The target is the DeoR-like transcriptional repressor C-terminal sensor domain-containing protein from Stappia taiwanensis.

Target sequence: MHREPMTILTISLEIAQIFLAANSRHRLILPAGELRAEDRTITGAGTIEFLSQFTPSYFVTSVVVGAARGCLDFDLFEAEFKRAMIPLADQTILLMDATKFGKSGLIHVCDWSAIDVLVSDGVPSDIAAEFEHGHLLLADGNHAGGA

Starting antibody Fv, with VH and VL each numbered sequentially: VH: EVKLEESGGGLVQPGGSMKLSCAASGFSIDNIQMDWVRQSPEKGLEWVAEIFTLLGLQAIHYAESVKGRFTVSRDDSKSSVYLQMNSLRAEDTGIYYCSGNRFDYWGQGTLVTVSA VL: QVVLTQSPGIMSASPGEKVTITCSASSSVRRMYWFQQKPGTSPKLWIYSTSRLASGVPARFRGSGSGTSYSLTISRMEAEDAATYYCQQGKAAGRTFGGGTKLEIK

This is the structural model for those sequences.
Amino acid sequence: MHREPMTILTISLEIAQIFLAANSRHRLILPAGELRAEDRTITGAGTIEFLSQFTPSYFVTSVVVGAARGCLDFDLFEAEFKRAMIPLADQTILLMDATKFGKSGLIHVCDWSAIDVLVSDGVPSDIAAEFEHGHLLLADGNHAGGA
Amino acid sequence: EVKLEESGGGLVQPGGSMKLSCAASGFSIDNIQMDWVRQSPEKGLEWVAEIFTLLGLQAIHYAESVKGRFTVSRDDSKSSVYLQMNSLRAEDTGIYYCSGNRFDYWGQGTLVTVSA
Amino acid sequence: QVVLTQSPGIMSASPGEKVTITCSASSSVRRMYWFQQKPGTSPKLWIYSTSRLASGVPARFRGSGSGTSYSLTISRMEAEDAATYYCQQGKAAGRTFGGGTKLEIK
């Protein structure tokens, strides 16, 4: 039986487009749902049963707030979806810009220990300390590409 | 068909240098993790280095035993990863494997012998 | 650096016998990976994320554990399972392998 080495699940249309443009060999899976125009995120009711059909190599997502105690969101359904997907994937990759740290959120998604790779253009030192070398990918200050 | 092929191994004296190559075919090395792993009868499997590329960003990490002496690099145009080994020691002797996509793919290995 | 200690170093098992190989970590790790290697071949990823079987791995294999204590179990030994098995912790910088367990068929 042939193994699928690169399966990416994401709720972000922007993340999906980045991977489509960069690498045609990934299998990309987007859940069903309503697209929120502000951040191009698939939202709405997902089911754990639907999600259990997938065992992705990577779950690639963002959260609204990076706090000292972990990743937070404001949308209960989105938070529940992310919480369900984190244990199903081999690796969880979090893409966050620096502006999303240091704020308050309402709903705890996960501790930093559940994030395997953090990609950012700036991370507060206390949060960076949660990651060992090789698990934090920092854009240089002069490499100002948005996601 | 996914394939990794190491080359560049051979005999070298202590203190010498050597560069290993790993050519990848059947998959893109962009946005995945590539690793070097070596094996000797005395130590078994020993992880050497990783290079992980994601969205134009790169993370590189080395085993403590090789830090400062080995350098990993990549060339996307040739779908290749390299291991530059300097200040070689007898304990660096072993079969060097290139591994891809978080150890899903392995090459056949190339033998490096460091001996006077 | 996390040191992984495998036990036993060498063992034999008869066909049909249950086999358990252990891997002890010097400090807590989140996930454990297992590799199978037969003489003259490259290692193969066998179990990833502690308990998930890699593609093509027979269902008789099981991975389990948490914290500092992990194991690979074969419910019924078969001749093809004779190999050396290595554990590896994969999240922390400075990935490390255990010393290996050579499993022989008797």

Every structure and binding outcome here is a computational prediction, not a measurement.

## Design 1

VH Leu54 in CDR-H2 rests against target Phe19, Ile93 and Leu137. Is VH L54V beneficial, detrimental or neutral?

Detrimental, by prediction. The pose shifts, and valine retains only Ile93. It is probably too short to span this hydrophobic patch. The starting design remains the incumbent, the best so far, on which new mutations are made.

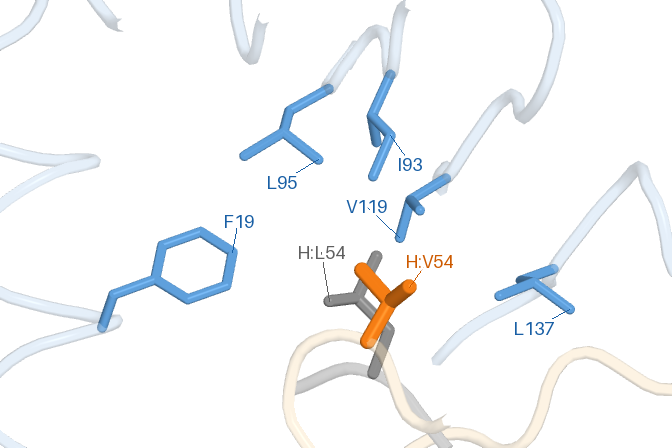
VH L54V near target Phe19, Ile93 and Leu137, with the old side chain gray, the new one orange and target residues blue. Each close-up shows one of several predicted models, with close polar atoms joined by dashes; some don't hold up in repeat predictions, and the text doesn't count them.

## Design 2

VH Ile32 in CDR-H1 touches target Met6, while VH Arg102 in CDR-H3 salt-bridges target Asp90 and touches Gln91. Should VH I32L with R102Y count as a gain of binding?

No, it is predicted to lose heavily, and no reliable pose emerges. Tyrosine cannot replace the salt bridge, a plausible cause, though either mutation could contribute.

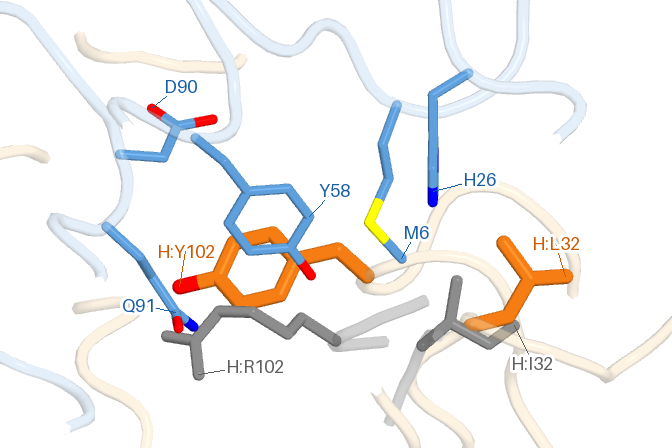
VH I32L and R102Y with target Met6, Asp90 and Gln91.

## Design 3

VH Leu54 covers the hydrophobic patch, and VH Arg102 pairs with target Asp90. Would VH L54Y with R102D disrupt binding?

Yes, modelled binding is severely disrupted, and the antibody cannot be placed with confidence. Aspartate may repel target Asp90 and tyrosine may crowd the patch, but their effects cannot be separated.

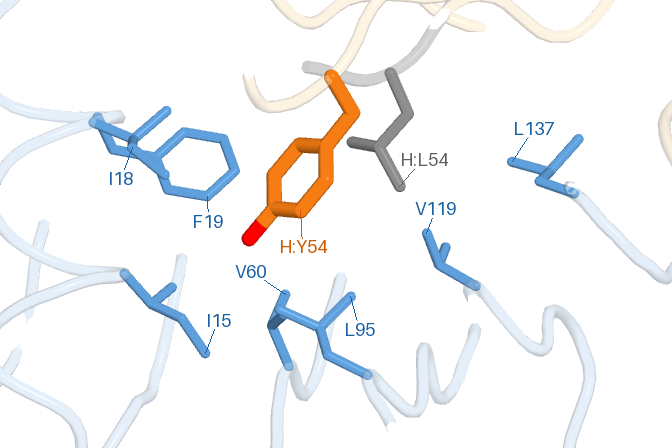
VH L54Y among target Ile18, Phe19 and Leu137.

## Design 4

VL Arg30 in CDR-L1 hydrogen-bonds to the backbone of target Ser113 and Ala114 and salt-bridges Asp116; VH Arg102 engages target Asp90. Does VL R30S with VH R102Y make a better binder than the incumbent?

No, it is expected to bind far worse, again without a dependable pose. Every replacement of VH Arg102 has fared badly, suggesting that its charge matters, although each comes with another mutation.

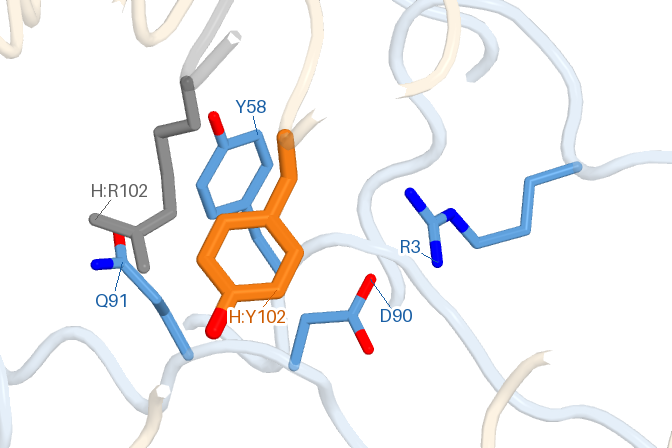
VH R102Y beside target Tyr58, Asp90 and Gln91.

## Design 5

VH Leu57 in CDR-H2 lies against target Leu137 and Ala139. Is VH L57E bad news for binding?

Yes, the prediction is worse. Glutamate keeps both contacts, so the likely cost is holding a charge against nonpolar side chains, partly away from water.

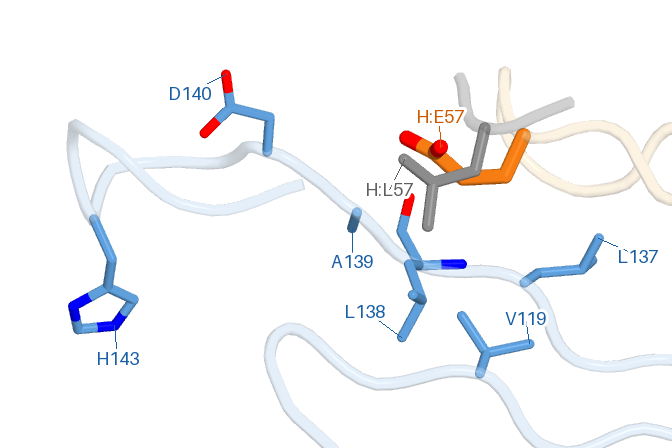
VH L57E alongside target Leu137, Ala139 and Asp140.

## Design 6

VH Asn31 in CDR-H1 only grazes target Met6 and His26, and VH Asp104 in CDR-H3 salt-bridges target Arg3. Is VH N31D with D104W a gain, a loss or neutral?

A predicted gain, and both mutations join the incumbent. VH Asp31 hydrogen-bonds to target Ser24 and, through its own backbone, to His26. VH Trp104 trades the salt bridge for packing against target Pro5, whose ring suits an aromatic partner. Either mutation, or both, could account for the improvement.

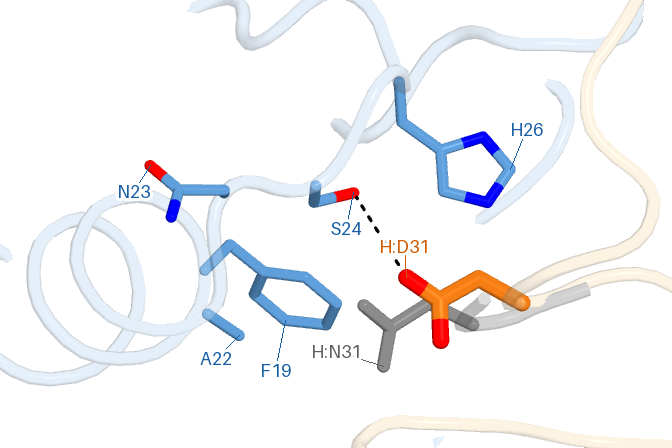
VH N31D near target Ser24 and His26.

## Design 7

VL Arg31 in CDR-L1 hydrogen-bonds to the backbone of target Ala89 and Asp90 and salt-bridges Asp116. Framework residue VL Tyr48 just brushes target Asp90. Is VL R31H with Y48H helpful, harmful or neutral?

Harmful, as computed. The pose shifts, VL His31 bonds to the backbone of target Pro87 instead, and VL His48 finds no consistent partner. Histidine may lack the reach for the original backbone bonds, though the framework mutation could also matter.

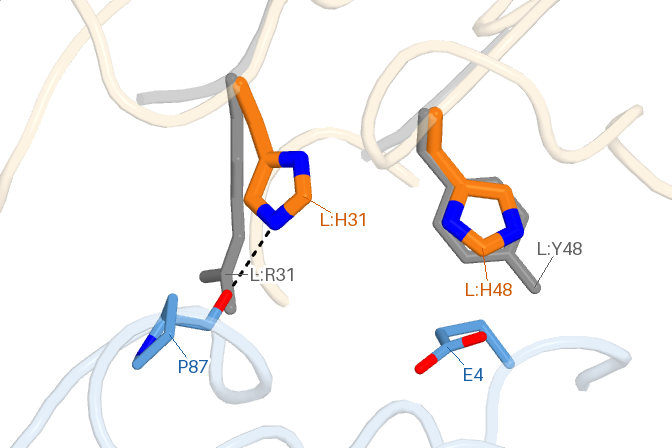
VL R31H and Y48H near target Glu4 and Pro87, with the old binder overlaid on the new pose.

## Design 8

VH Leu57 lies along target Leu137, Leu138 and Ala139, while VL Arg31 holds the target's Asp90 loop. Is VH L57Y with VL R31H a gain-of-binding variant?

No, predicted binding falls sharply. Without a trustworthy pose, contacts cannot explain why, though both designs carrying VL R31H fall behind.

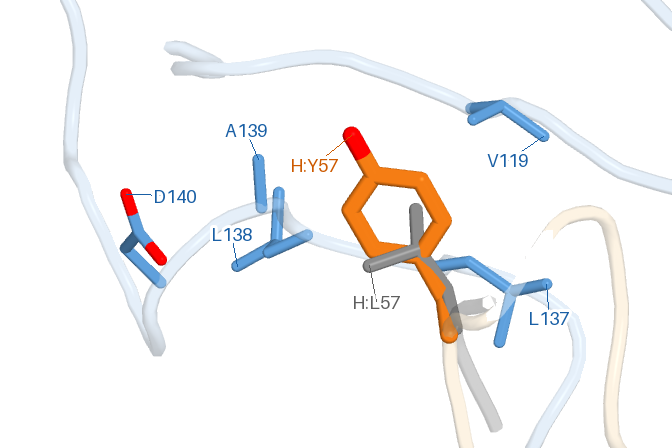
VH L57Y beside target Val119, Leu137 and Ala139.

## Design 9

VL Arg31 reaches both target Asp116 and the backbone of Ala89 and Asp90. Would VL R31K disrupt binding?

No, it enhances predicted binding and is carried forward. Lysine keeps both backbone hydrogen bonds but drops the salt bridge, which therefore looks dispensable. Elsewhere, VH Asn101 gains contact with target Met6, and VH Arg102 adds contacts with target Ser57 and Tyr58. A slimmer positive side chain may let CDR-H3 settle more closely.

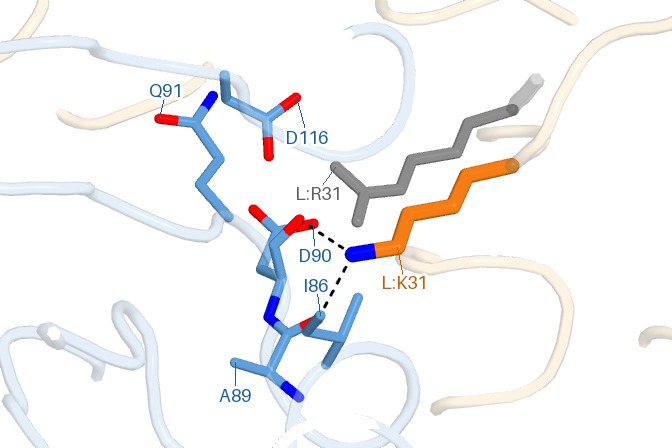
VL R31K with target Ala89, Asp90 and Asp116.

## Design 10

VH Gln58 in CDR-H2 skims target Leu137, and VL Lys91 in CDR-L3 leans on target His133. Does VH Q58H with VL K91P bind better than the incumbent?

Yes, it is modelled to bind better and becomes the incumbent. Both positions keep much the same contacts, but VL Ala93 gains a backbone-to-backbone hydrogen bond with target His133. Proline may steady the loop in a suitable shape, although neither mutation is tested alone.

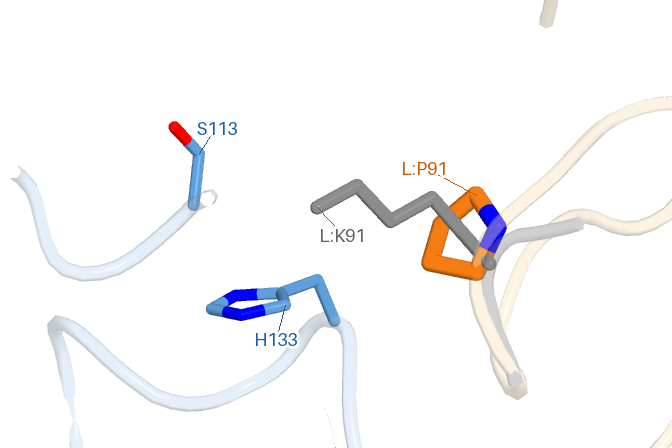
VL K91P near target Ser113 and His133.

## Design 11

The backbone of VH Asp31 bonds to target His26, while VL Ala93 both bonds to and packs against target His133. Is VH D31R with VL A93G bad news for binding?

Yes, very bad news in the prediction. VH Arg31 makes no lasting contact, and VL Gly93 hardly reaches target His133. VH Leu54 and Leu55 also lose target Leu137 and Phe19, respectively. Glycine may loosen CDR-L3, and arginine may sit poorly near target Arg25 and His26.

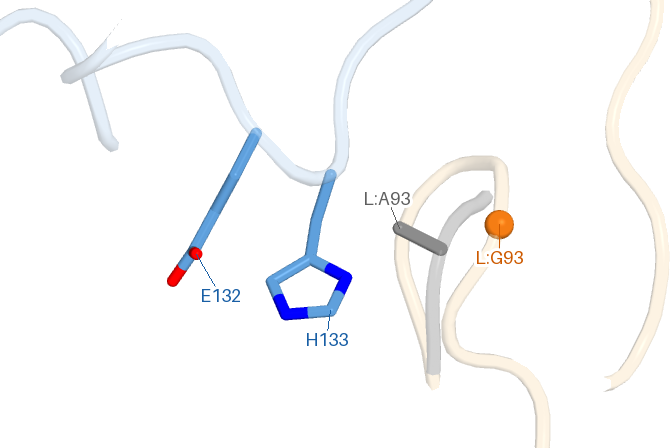
VL A93G beside target Glu132 and His133.

## Design 12

In CDR-H2, VH Phe52 nestles among target Tyr58, Val117, His135 and Leu137, whereas VH Thr53 has no regular target contact. Is VH F52L with T53S a gain, a loss or neutral?

A predicted loss. Leucine keeps only target Val117 and His135, and serine remains unengaged. The broad aromatic ring probably fills this site better, though an indirect effect of serine is possible.

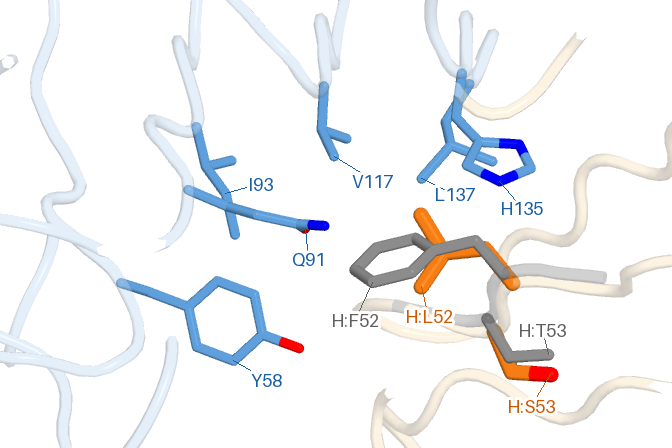
VH F52L and T53S with target Tyr58, Val117, His135 and Leu137.

## Design 13

VH Leu54 still sits against target Phe19, Ile93 and Leu137. Which describes VH L54N: beneficial, detrimental or neutral?

Strongly detrimental, by prediction, with no credible pose. Asparagine is close to leucine in size but polar, and burying its amide here is probably costly. Together with the valine result, this suggests that both reach and hydrophobicity matter.

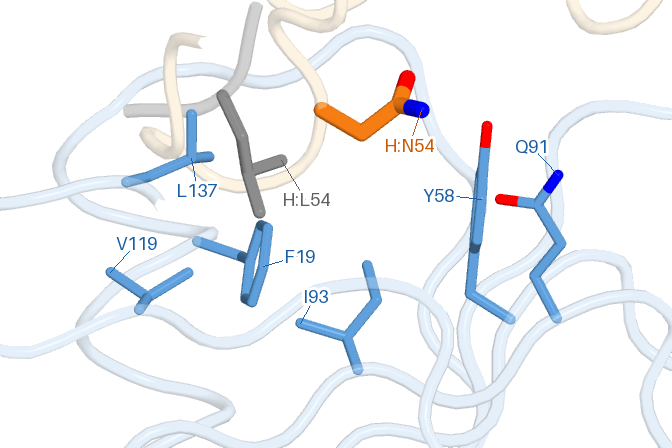
VH L54N laid onto the earlier design's pose, near target Phe19, Ile93 and Leu137.

## Design 14

In CDR-L1, VL Arg30 now touches target Ala114, while VL Tyr33 hydrogen-bonds to and rests against target Asp90. Should VL R30K with Y33G be considered a gain of binding?

No, the computed loss is large. Lysine bonds to the backbone of target Ala114 and salt-bridges Asp116, but glycine loses hold of Asp90. Removing the tyrosine's ring and hydroxyl seems the likelier cause, though it is not isolated.

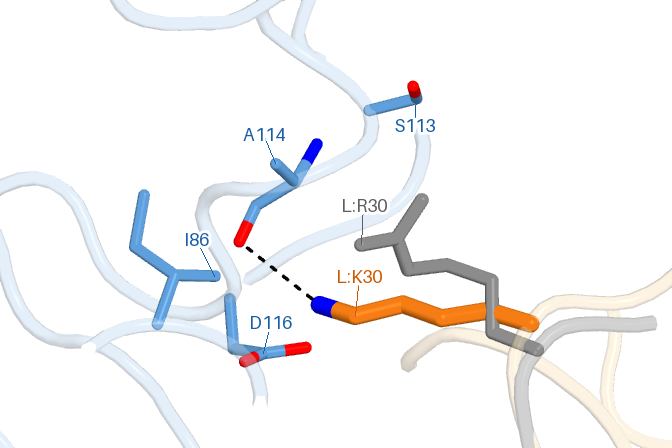
VL R30K near target Ala114 and Asp116.

## Design 15

VH Leu57 covers target Leu137 through Ala139, and VL Arg52 in CDR-L2 touches target Thr55 and bonds to the backbone of Leu88. Would VH L57W with VL R52M disrupt binding?

Yes, predicted binding suffers greatly. Tryptophan meets target Val119 instead of leucine's partners, and nearby VH Leu54 loses target Leu137. Methionine gives up the hydrogen bond and scarcely meets target Thr55. Excess bulk, the missing donor or both may be responsible.

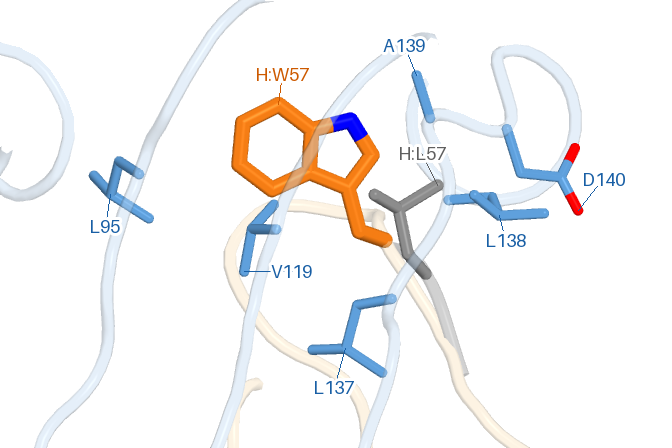
VH L57W among target Val119, Leu137 and Ala139.

## Design 16

VH Leu55 in CDR-H2 contacts Ile18 and Phe19 on a target helix, while VL Tyr48 lightly touches target Thr55 and Asp90. Is VH L55V with VL Y48I a better binder than the incumbent?

No, it is predicted to be about equal, so the incumbent stays. Valine only grazes target Ile18, and isoleucine only grazes Asp90. New hydrogen bonds from VH Val2, Asn101 and Tyr105 to the backbone of target Met1 or Glu4 may offset the lost packing.

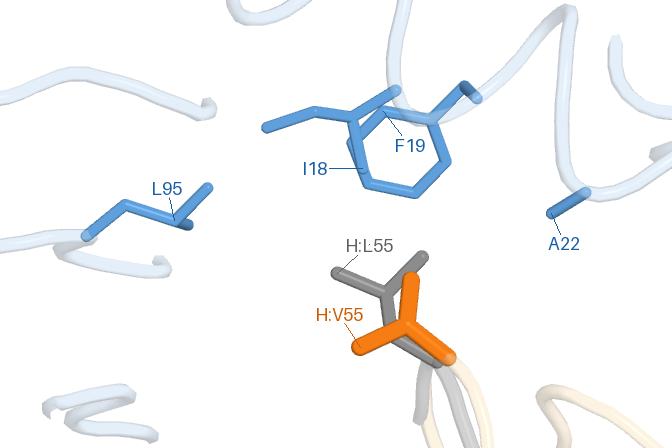
VH L55V beside target Ile18 and Phe19.

## What does this target want from a binder?

Design 10 is the best overall, with far better predicted binding than the start. It carries VH N31D, Q58H and D104W, plus VL R31K and K91P.

Its sequence: VH: EVKLEESGGGLVQPGGSMKLSCAASGFSIDDIQMDWVRQSPEKGLEWVAEIFTLLGLHAIHYAESVKGRFTVSRDDSKSSVYLQMNSLRAEDTGIYYCSGNRFWYWGQGTLVTVSA VL: QVVLTQSPGIMSASPGEKVTITCSASSSVRKMYWFQQKPGTSPKLWIYSTSRLASGVPARFRGSGSGTSYSLTISRMEAEDAATYYCQQGPAAGRTFGGGTKLEIK

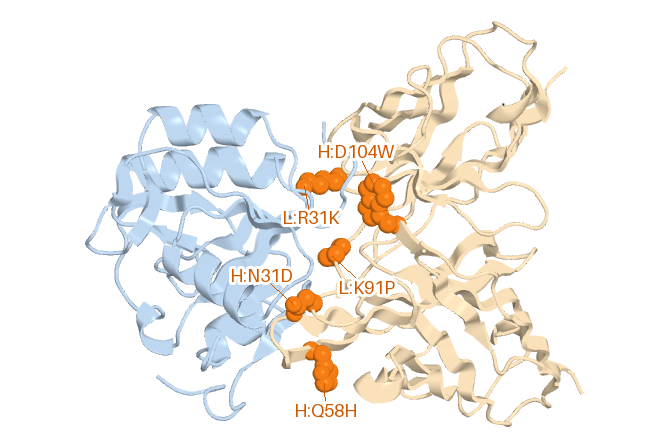
The final complex, with the target pale blue, the binder pale orange and side chains that differ from the start as orange spheres.

The predictions favor a hydrophobic CDR-H2 over the target surface around Phe19, Ile93, Val117 and Leu137: an aromatic ring at VH 52 and leucines at VH 54 and 57. Single mutations support the two leucines, while VH 55 appears more tolerant.

Around target Asp90, they favor positive charge and hydrogen-bond donors, supplied by VH Arg102 and VL Lys31, Tyr33, Ser49 and Arg52. Lysine outperforms arginine at VL 31 despite losing a salt bridge. Paired mutations also support VL Pro91 and Ala93 against target His133, VH Asp31 by target His26 and VH Trp104 on target Pro5.

The predictions argue against a shorter or polar side chain at VH 54 and a negative charge at VH 57. Less certainly, since these changes come in pairs, they also disfavor large aromatics at those two positions, histidine at VL 31, glycine at VL 33 or 93, arginine at VH 31, and replacing VH Arg102.